The starting design was a 121-residue nanobody directed at a DUF1330 domain-containing protein from Pseudomonadota. Every structure and every conclusion about binding here was computed, not measured.

Target sequence: MTAYLIVYRETPVTDPEAIAEYSRRNQENAPASQAQFSVVPRVVYGKAEGLEGPTPDGVVMLEFPTVEAARGWYESEAYQQAIPFRLKAAKWRVVLVEGLG

Starting nanobody, numbered sequentially rather than by an antibody scheme: QVQLVESGGGLVQPGGSLRLSCAASGIELVLSSVGWYRQAPGKQRELVARSITDKTITYADSVKGRFTISRDNDKSTVYLQMNSLKPEDTAVYYCNIELLQPPPGFRLESWGQGTQVTVSS

In silico complex, binder last:
């Protein structure tokens, strides 16, 4: 079953140096992450409208072939080492959800 | 859709100053690395200045001390202040923006159409 990891940024970025470091680490890890987990970005900060409740400041949606791949990526050592920089930069809500396919 | 519009170019005498602006839409500047490049006739496009963040800035050697890149994240605008202009600064100047990347396998980079700067004695 396909799986989705949906990332909501709930506030503006308040630490640009932290988000830049997070980005640098993700770029270094990207070839291995794509090879191992088959991640496909489907939304990356597209214009969003809050139809009910507040509009998040940004939305990212990543597709994985399975829940296990999505969880594996999120829990990987490389990604886990990058997370503190993302958390420092804004407030976030991250949801792993199983798709239909 | 990311769109970049440069302005502020023109004809100026040696020793003069110009301020280039790049208005951005469809992208958050605080999440972006921004830069200015230039291309003179018959030459390759070259980096002039790049600002990864307000604290991490790189200049080409030929413009250090004369040019200053800056940004206003609230106005979604990137600037290049050009002082002590020389004839060799004559070129089309291009704004470049690249999203600082959170997801693997995704890159978003955009270029403006350019603004002409001519420094003529």
């Amino acid at each position: 079953m396909t799986a989705y990891l949906i990332v909501y940024r709930e506030t503006p970025v308040t630490d640009p140096e932290a988000i830049a470091e997070y980005s640098r680490r993700n770029q270094e890890n990207a070839p291995a992450s794509q090879a191992q987990f088959s991640v496909v970005p489907r939304v990356v900060y597209g214009k969003a409208e809050g139809l009910e409740g507040p509009t998040p400041d940004g939305v990212v949606m990543l597709e994985f072939p399975t829940v296990e791949a999505a969880r594996g990526w999120y829990e990987s050592e490389a990604y886990q080492q990058a997370i503190p920089f993302r958390l420092k930069a804004a407030k976030w809500r991250v949801v792993l959800v199983e798709g239909l396919g | 859709q990311v769109q970049l519009v440069e302005s502020g170019g023109g004809l100026v005498q040696p020793g003069g100053s110009l301020r280039l602006s790049c208005a951005a839409s469809g992208i958050e500047l605080v999440l972006s690395s921004v830069g200015w490049y230039r291309q003179a006739p018959g030459k390759q496009r070259e980096l002039v200045a790049r600002s990864i963040t307000d604290k991490t800035i790189t200049y080409a050697d030929s413009v250090k001390g004369r040019f200053t890149i800056s940004r206003d994240n609230d106005k979604s605008t990137v600037y290049l202040q050009m002082n002590s202009l020389k004839p060799e600064d004559t070129a089309v100047y291009y704004c470049n923006i690249e999203l600082l990347q959170p997801p693997p396998g995704f890159r978003l980079e955009s270029w403006g159409q350019g603004t002409q700067v001519t420094v003529s004695s």

All three binding loops met the target. In CDR1, Glu28 formed a salt bridge with target Arg9, Val30 lay against target Val13 and Pro16, and Leu31 against target Ile19 and Tyr45. In CDR2, Thr53 and Lys55 met Glu17 on a target helix. CDR3 ran past the target's helical Ala20 and Ser23 and brought Pro103 and Phe106 onto its strand residues Pro41 and Val44.

## Trial 1

E28S, I52L and Q101R were tried together, and predicted binding dropped sharply. The variant could not be placed reliably. Serine lacks the charge that paired CDR1's Glu28 with target Arg9, a plausible cost. However, CDR2's Ile52 had grazed target Ala20 and CDR3's Gln101 had made a backbone hydrogen bond to target Ser23, so the cause remained open.

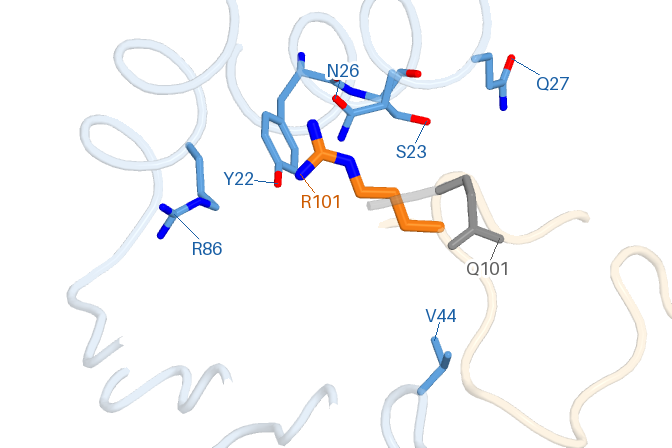
Q101R laid onto the earlier pose near target Ser23, Asn26 and Gln27, with the old side chain gray, the new one orange and target residues blue. Each close-up shows one of several predicted models, with close polar atoms joined by dashes; the description keeps to bonds found in a majority of the models.

## Trial 2

With V30A and L100N, the binder was predicted to bind less tightly. No dependable pose emerged. Alanine shortened the CDR1 side chain that had covered target Val13 and Pro16, and asparagine put a polar group where CDR3 had rested on target Ala20. Either could have weakened nonpolar packing.

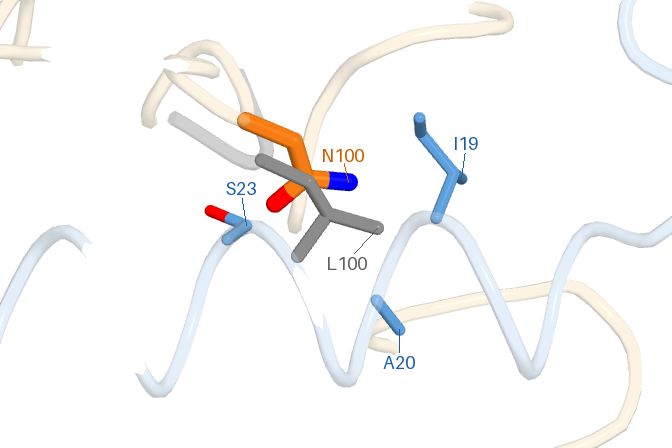
L100N beside target Ile19, Ala20 and Ser23.

## Trial 3

With Q101F and P103M in place, the binder was predicted to outbind the starting design. In CDR3, Phe101 gave up the backbone hydrogen bond to target Ser23 and settled against target Pro41, Val44 and Val60. Met103 kept the proline's contact with target Leu62 but left Pro41 and Val44. An aromatic ring plausibly suited this nonpolar surface, although neither swap was tested alone. Both were carried forward.

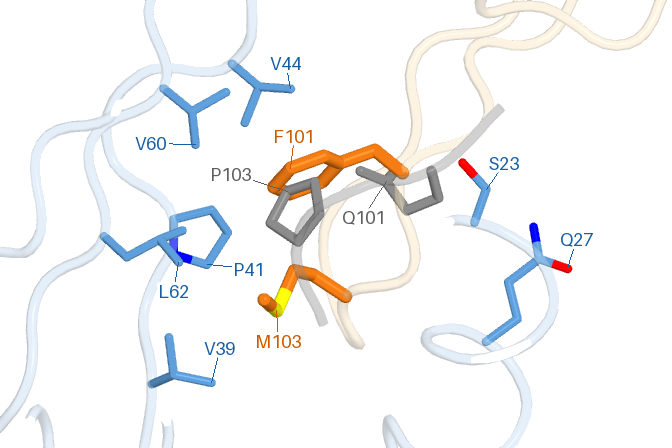
Q101F and P103M among target Ser23, Pro41, Val44, Val60 and Leu62.

## Trial 4

When V30W, L31T and L100M were tried, modelled binding fell steeply. The variant had no trustworthy pose. In CDR1, tryptophan may have been too bulky beside target Val13 and Pro16, and threonine too short and polar to replace leucine against target Val13, Ile19 and Tyr45. CDR3's Leu100 had only brushed target Ser23.

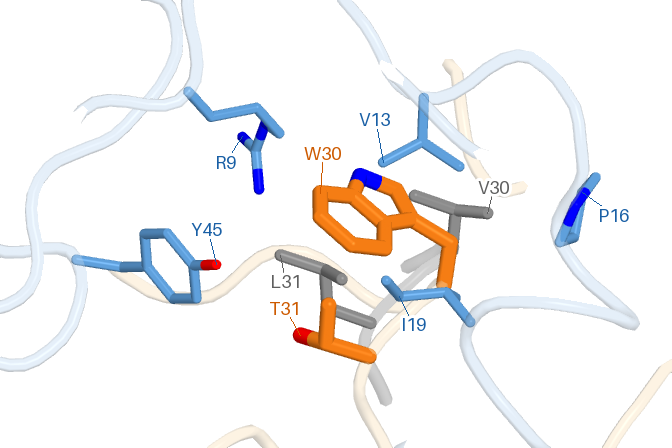
V30W and L31T near target Val13, Pro16, Ile19 and Tyr45.

## Trial 5

With D54P and F106L, the binder appeared in the model to bind less tightly. In CDR2, Pro54 traded a marginal contact with target Glu17 for packing on target Pro16, and the neighbouring Lys55 gained a backbone hydrogen bond to Glu17. In CDR3, Leu106 still reached target Pro41 but lost Val44, which the binder's Leu108 picked up. The smaller side chain may have covered this patch less well.

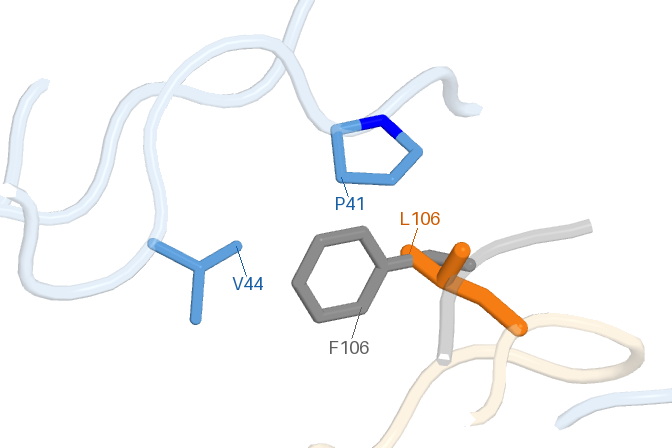
F106L beside target Pro41 and Val44.

## Trial 6

With P102I in place, the binder was predicted to outbind the best design so far. The CDR3 proline had lain against target Asn26 and Gln27, whereas isoleucine made no consistent contact, so the contacts did not explain the gain. Removing proline's backbone constraint may have let the loop settle differently. The swap was carried forward.

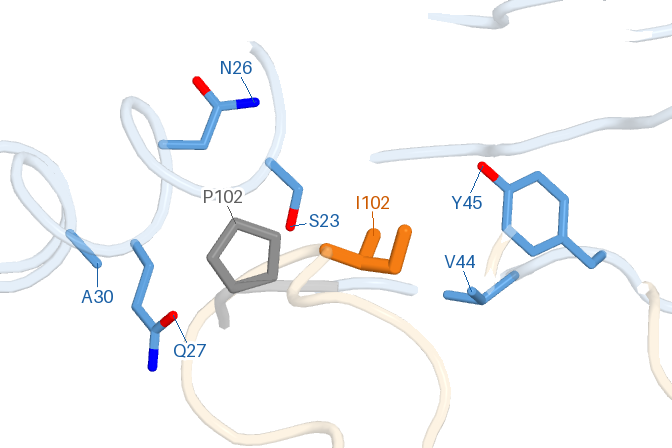
P102I near target Ser23, Asn26, Gln27 and Ala30.

## Trial 7

F101L was tried, and computed binding dropped sharply. In the best design so far, this CDR3 phenylalanine only skimmed target Gln27. Leucine made a backbone hydrogen bond to target Ser23, and binder residues 31, 102 and 104 gained packing, while Met103 lost target Val39. These contacts did not account for so large a fall; the ring may have helped to shape the loop.

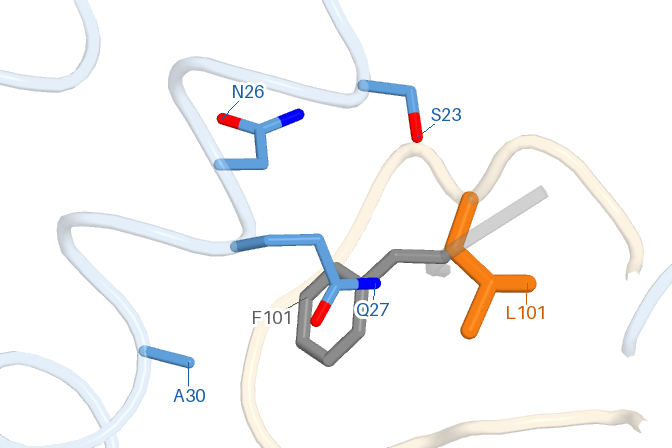
F101L near target Ser23, Asn26, Gln27 and Ala30.

## Trial 8

With L31P, M103T and F106E, the binder was expected to bind far less tightly. Its position on the target was unresolved. CDR1's Leu31 had covered target Ile19 and Tyr45, while CDR3's Met103 and Phe106 had together covered target Val39, Pro41 and Val44. A rigid proline, a short polar threonine and a charged glutamate could each have spoiled that packing.

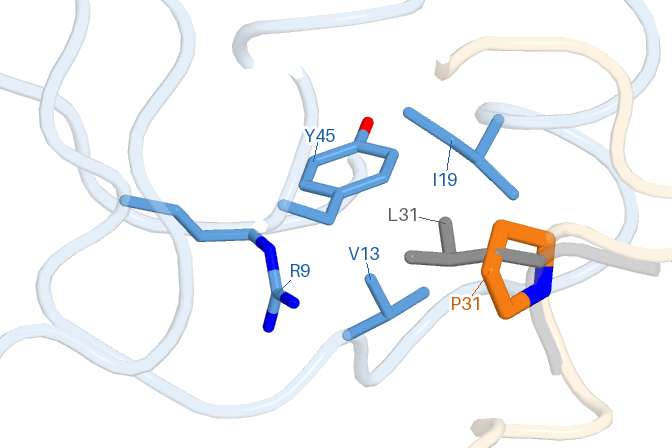
L31P laid onto the earlier pose near target Val13, Ile19 and Tyr45.

## Trial 9

With D54P alone in place, the binder roughly matched the best design so far in predicted binding. CDR2's Pro54 again rested on target Pro16, and the binder's Lys55 again gained a backbone hydrogen bond to target Glu17. The added contacts brought no clear benefit, and the swap was not kept. This pointed to F106L as the likelier cost in trial 5.

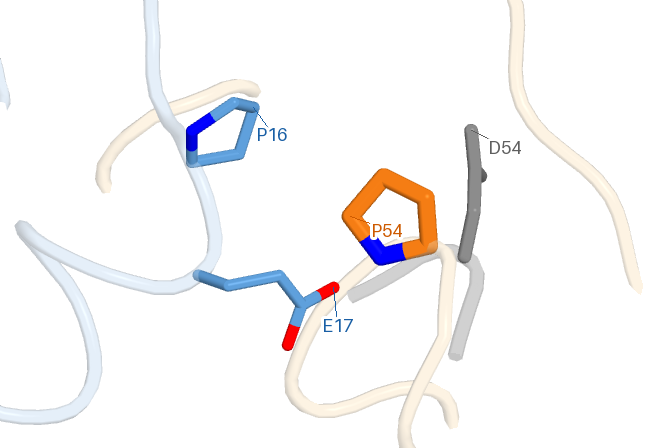
D54P beside target Pro16 and Glu17.

## Trial 10

E28Y and L31S were tried together, and modelled binding fell heavily. No convincing pose was found. Both swaps lay in CDR1: tyrosine could not form the salt bridge with target Arg9, and serine offered little nonpolar surface to target Ile19 and Tyr45. Their effects could not be separated.

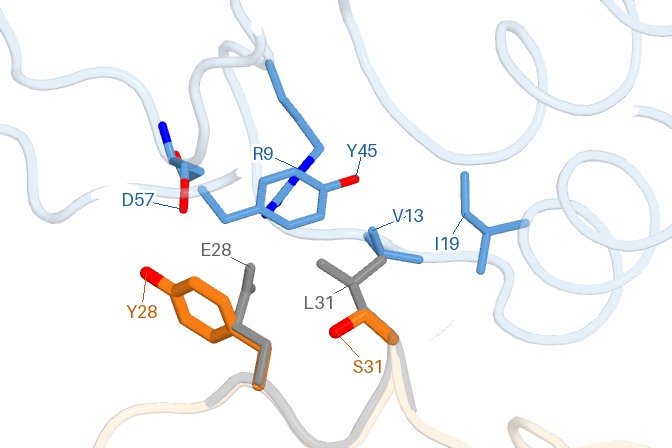
E28Y and L31S laid onto the earlier pose near target Arg9, Ile19 and Tyr45.

## Trial 11

With F106K, the binder was predicted to bind much less tightly. The CDR3 ring had covered target Pro41 and Val44, but lysine held no lasting contact, and the binder's Leu108 moved onto Val44 without making up the loss. This single swap suggested that the patch favored a large nonpolar side chain over a flexible, charged one.

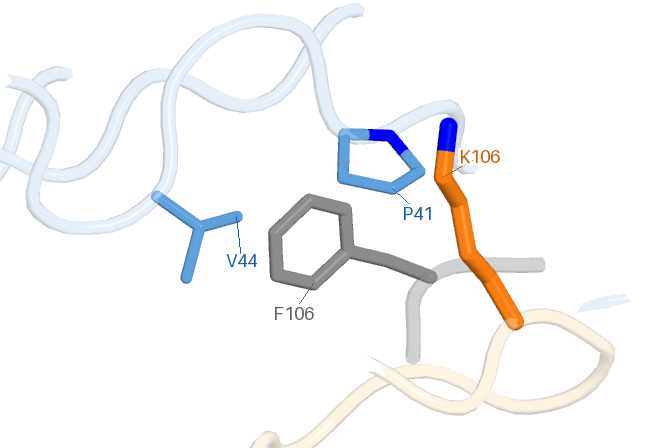
F106K near target Pro41 and Val44.

## Trial 12

With L31I, F101N and M103F in place, the binder was predicted to underperform the best design so far. The pose shifted. CDR1's Ile31 kept target Tyr45 but exchanged Ile19 for Val13. In CDR3, Asn101 lay against target Gln27 and made backbone hydrogen bonds to Ser23 and Asn26, while Phe103 left target Val39 and Pro41 for Val7, Val60, Leu62 and Trp73. The new contacts evidently did not offset the loss of the earlier arrangement.

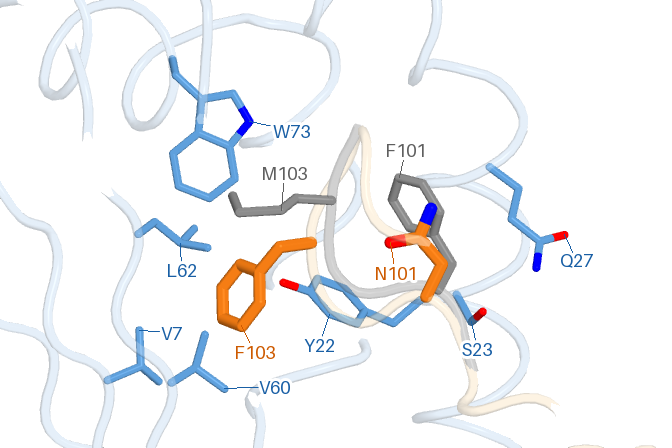
M103F and F101N, with the old binder laid onto the new pose, near target Val7, Ser23, Gln27, Val60, Leu62 and Trp73.

## Trial 13

T53S, D54P and L100R were tried together, and predicted binding rose. In CDR2, Ser53 kept the hydrogen bond to target Glu17 without threonine's packing, and Pro54 and Lys55 repeated their contacts from trial 9. In CDR3, Arg100 preserved packing on target Ala20 and Ser23, as its long aliphatic stem allows, and added a backbone hydrogen bond to target Gln27. The binder's Pro104 lost target Ala30. Since D54P alone had been neutral, the gain probably involved one of the other swaps or the combination. All three were carried forward.

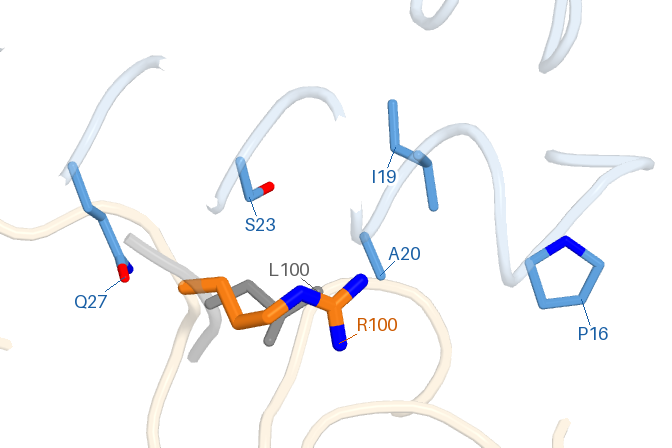
L100R beside target Ala20, Ser23 and Gln27.

## Trial 14

With L31F, P54D and K55R, the binder appeared in the model to bind far less tightly. CDR1's Phe31 kept target Ile19 and Tyr45 and also reached Arg9 and Val13, possibly crowding the site. In CDR2, Arg55 behaved like the lysine, while Asp54 left target Pro16 and made a backbone hydrogen bond to target Glu17, with their negative charges close together. Repulsion may have contributed, but aspartate and proline had performed alike in trial 9.

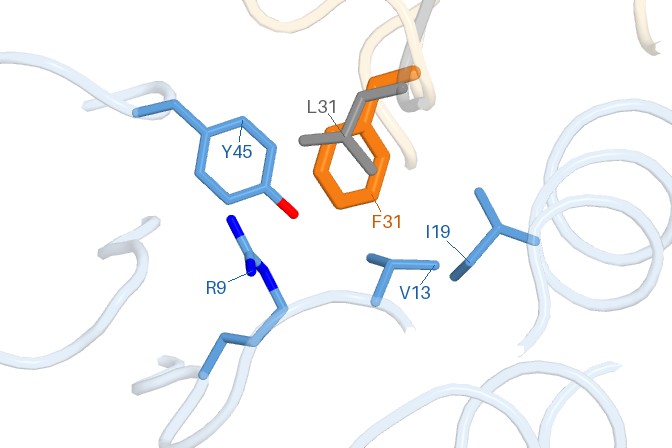
L31F among target Arg9, Val13, Ile19 and Tyr45.

## Trial 15

With L31V and I102L in place, the binder's predicted binding fell far below that of the best design so far. CDR1's Val31 still touched target Ile19 and Tyr45. In CDR3, Leu102 packed against target Asn26 and Leu62, where isoleucine had only grazed Gln27 and Ala30. Meanwhile the binder's Leu99 lost target Tyr45, and Arg100 slid from target Ala20 and Ser23 toward Gln27. Either conservative swap may thus have unseated the start of CDR3.

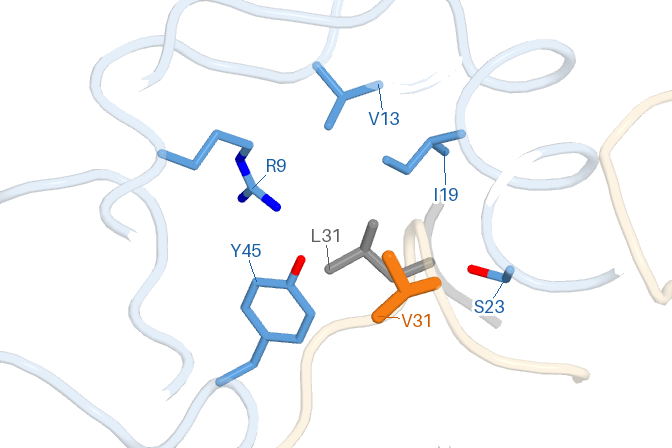
L31V near target Val13, Ile19 and Tyr45.

## Trial 16

When P54M and F106L were tried, computed binding dropped. CDR2's Met54 exchanged packing on target Pro16 for a backbone hydrogen bond to Glu17. In CDR3, Leu106 again kept target Pro41 while ceding Val44 to the binder's Leu108, and Met103 lost target Val39. The echo of trial 5 suggested that leucine was an incomplete substitute for the ring.

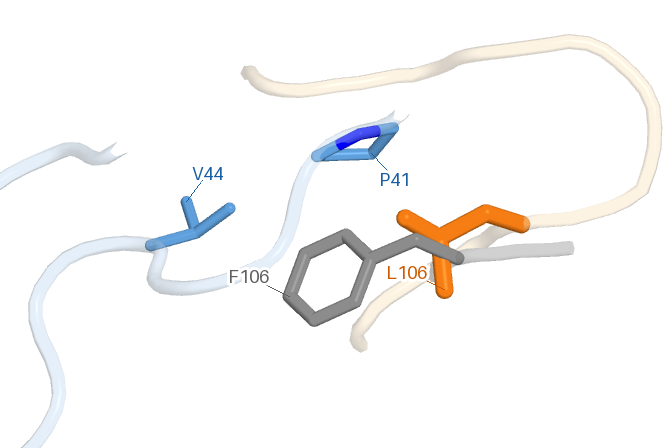
F106L next to target Pro41 and Val44.

## The final design

The best design overall came from trial 13 and carried T53S, D54P, L100R, Q101F, P102I and P103M. It was predicted to bind far better than the start, with a confidently modelled interface.

Final sequence: QVQLVESGGGLVQPGGSLRLSCAASGIELVLSSVGWYRQAPGKQRELVARSISPKTITYADSVKGRFTISRDNDKSTVYLQMNSLKPEDTAVYYCNIELRFIMPGFRLESWGQGTQVTVSS

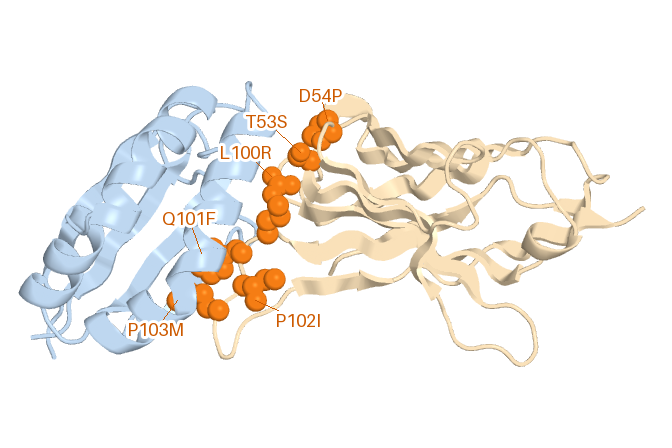
The whole final complex, with the target pale blue, the binder pale orange and side chains that differ from the start as orange spheres.

## What the target wants from a binder

The predictions favored large nonpolar CDR3 side chains over target Val39, Pro41 and Val44, supplied in the final design by Phe101, Met103 and Phe106. Single swaps gave the firmest evidence: phenylalanine was preferred to leucine at binder position 101 and to lysine at 106, and isoleucine to proline at 102, despite making little contact.

In CDR1, the predictions favored keeping Glu28 opposite target Arg9, Val30 against target Val13 and Pro16, and Leu31 against target Ile19 and Tyr45. Every variant that altered these positions fared worse, although each carried other swaps too. Along the target's helical face, the favored combination was a hydrogen-bonding Ser53 and Lys55 at Glu17, Pro54 at Pro16, and a long Arg100 spanning Ala20, Ser23 and Gln27.

The predictions argued against putting charged or small polar side chains on the nonpolar patches, shrinking either CDR3 phenylalanine, or replacing the binder's Leu31, even with a close relative. Extra contacts alone were a poor guide, since several variants gained them and were still predicted to bind less well.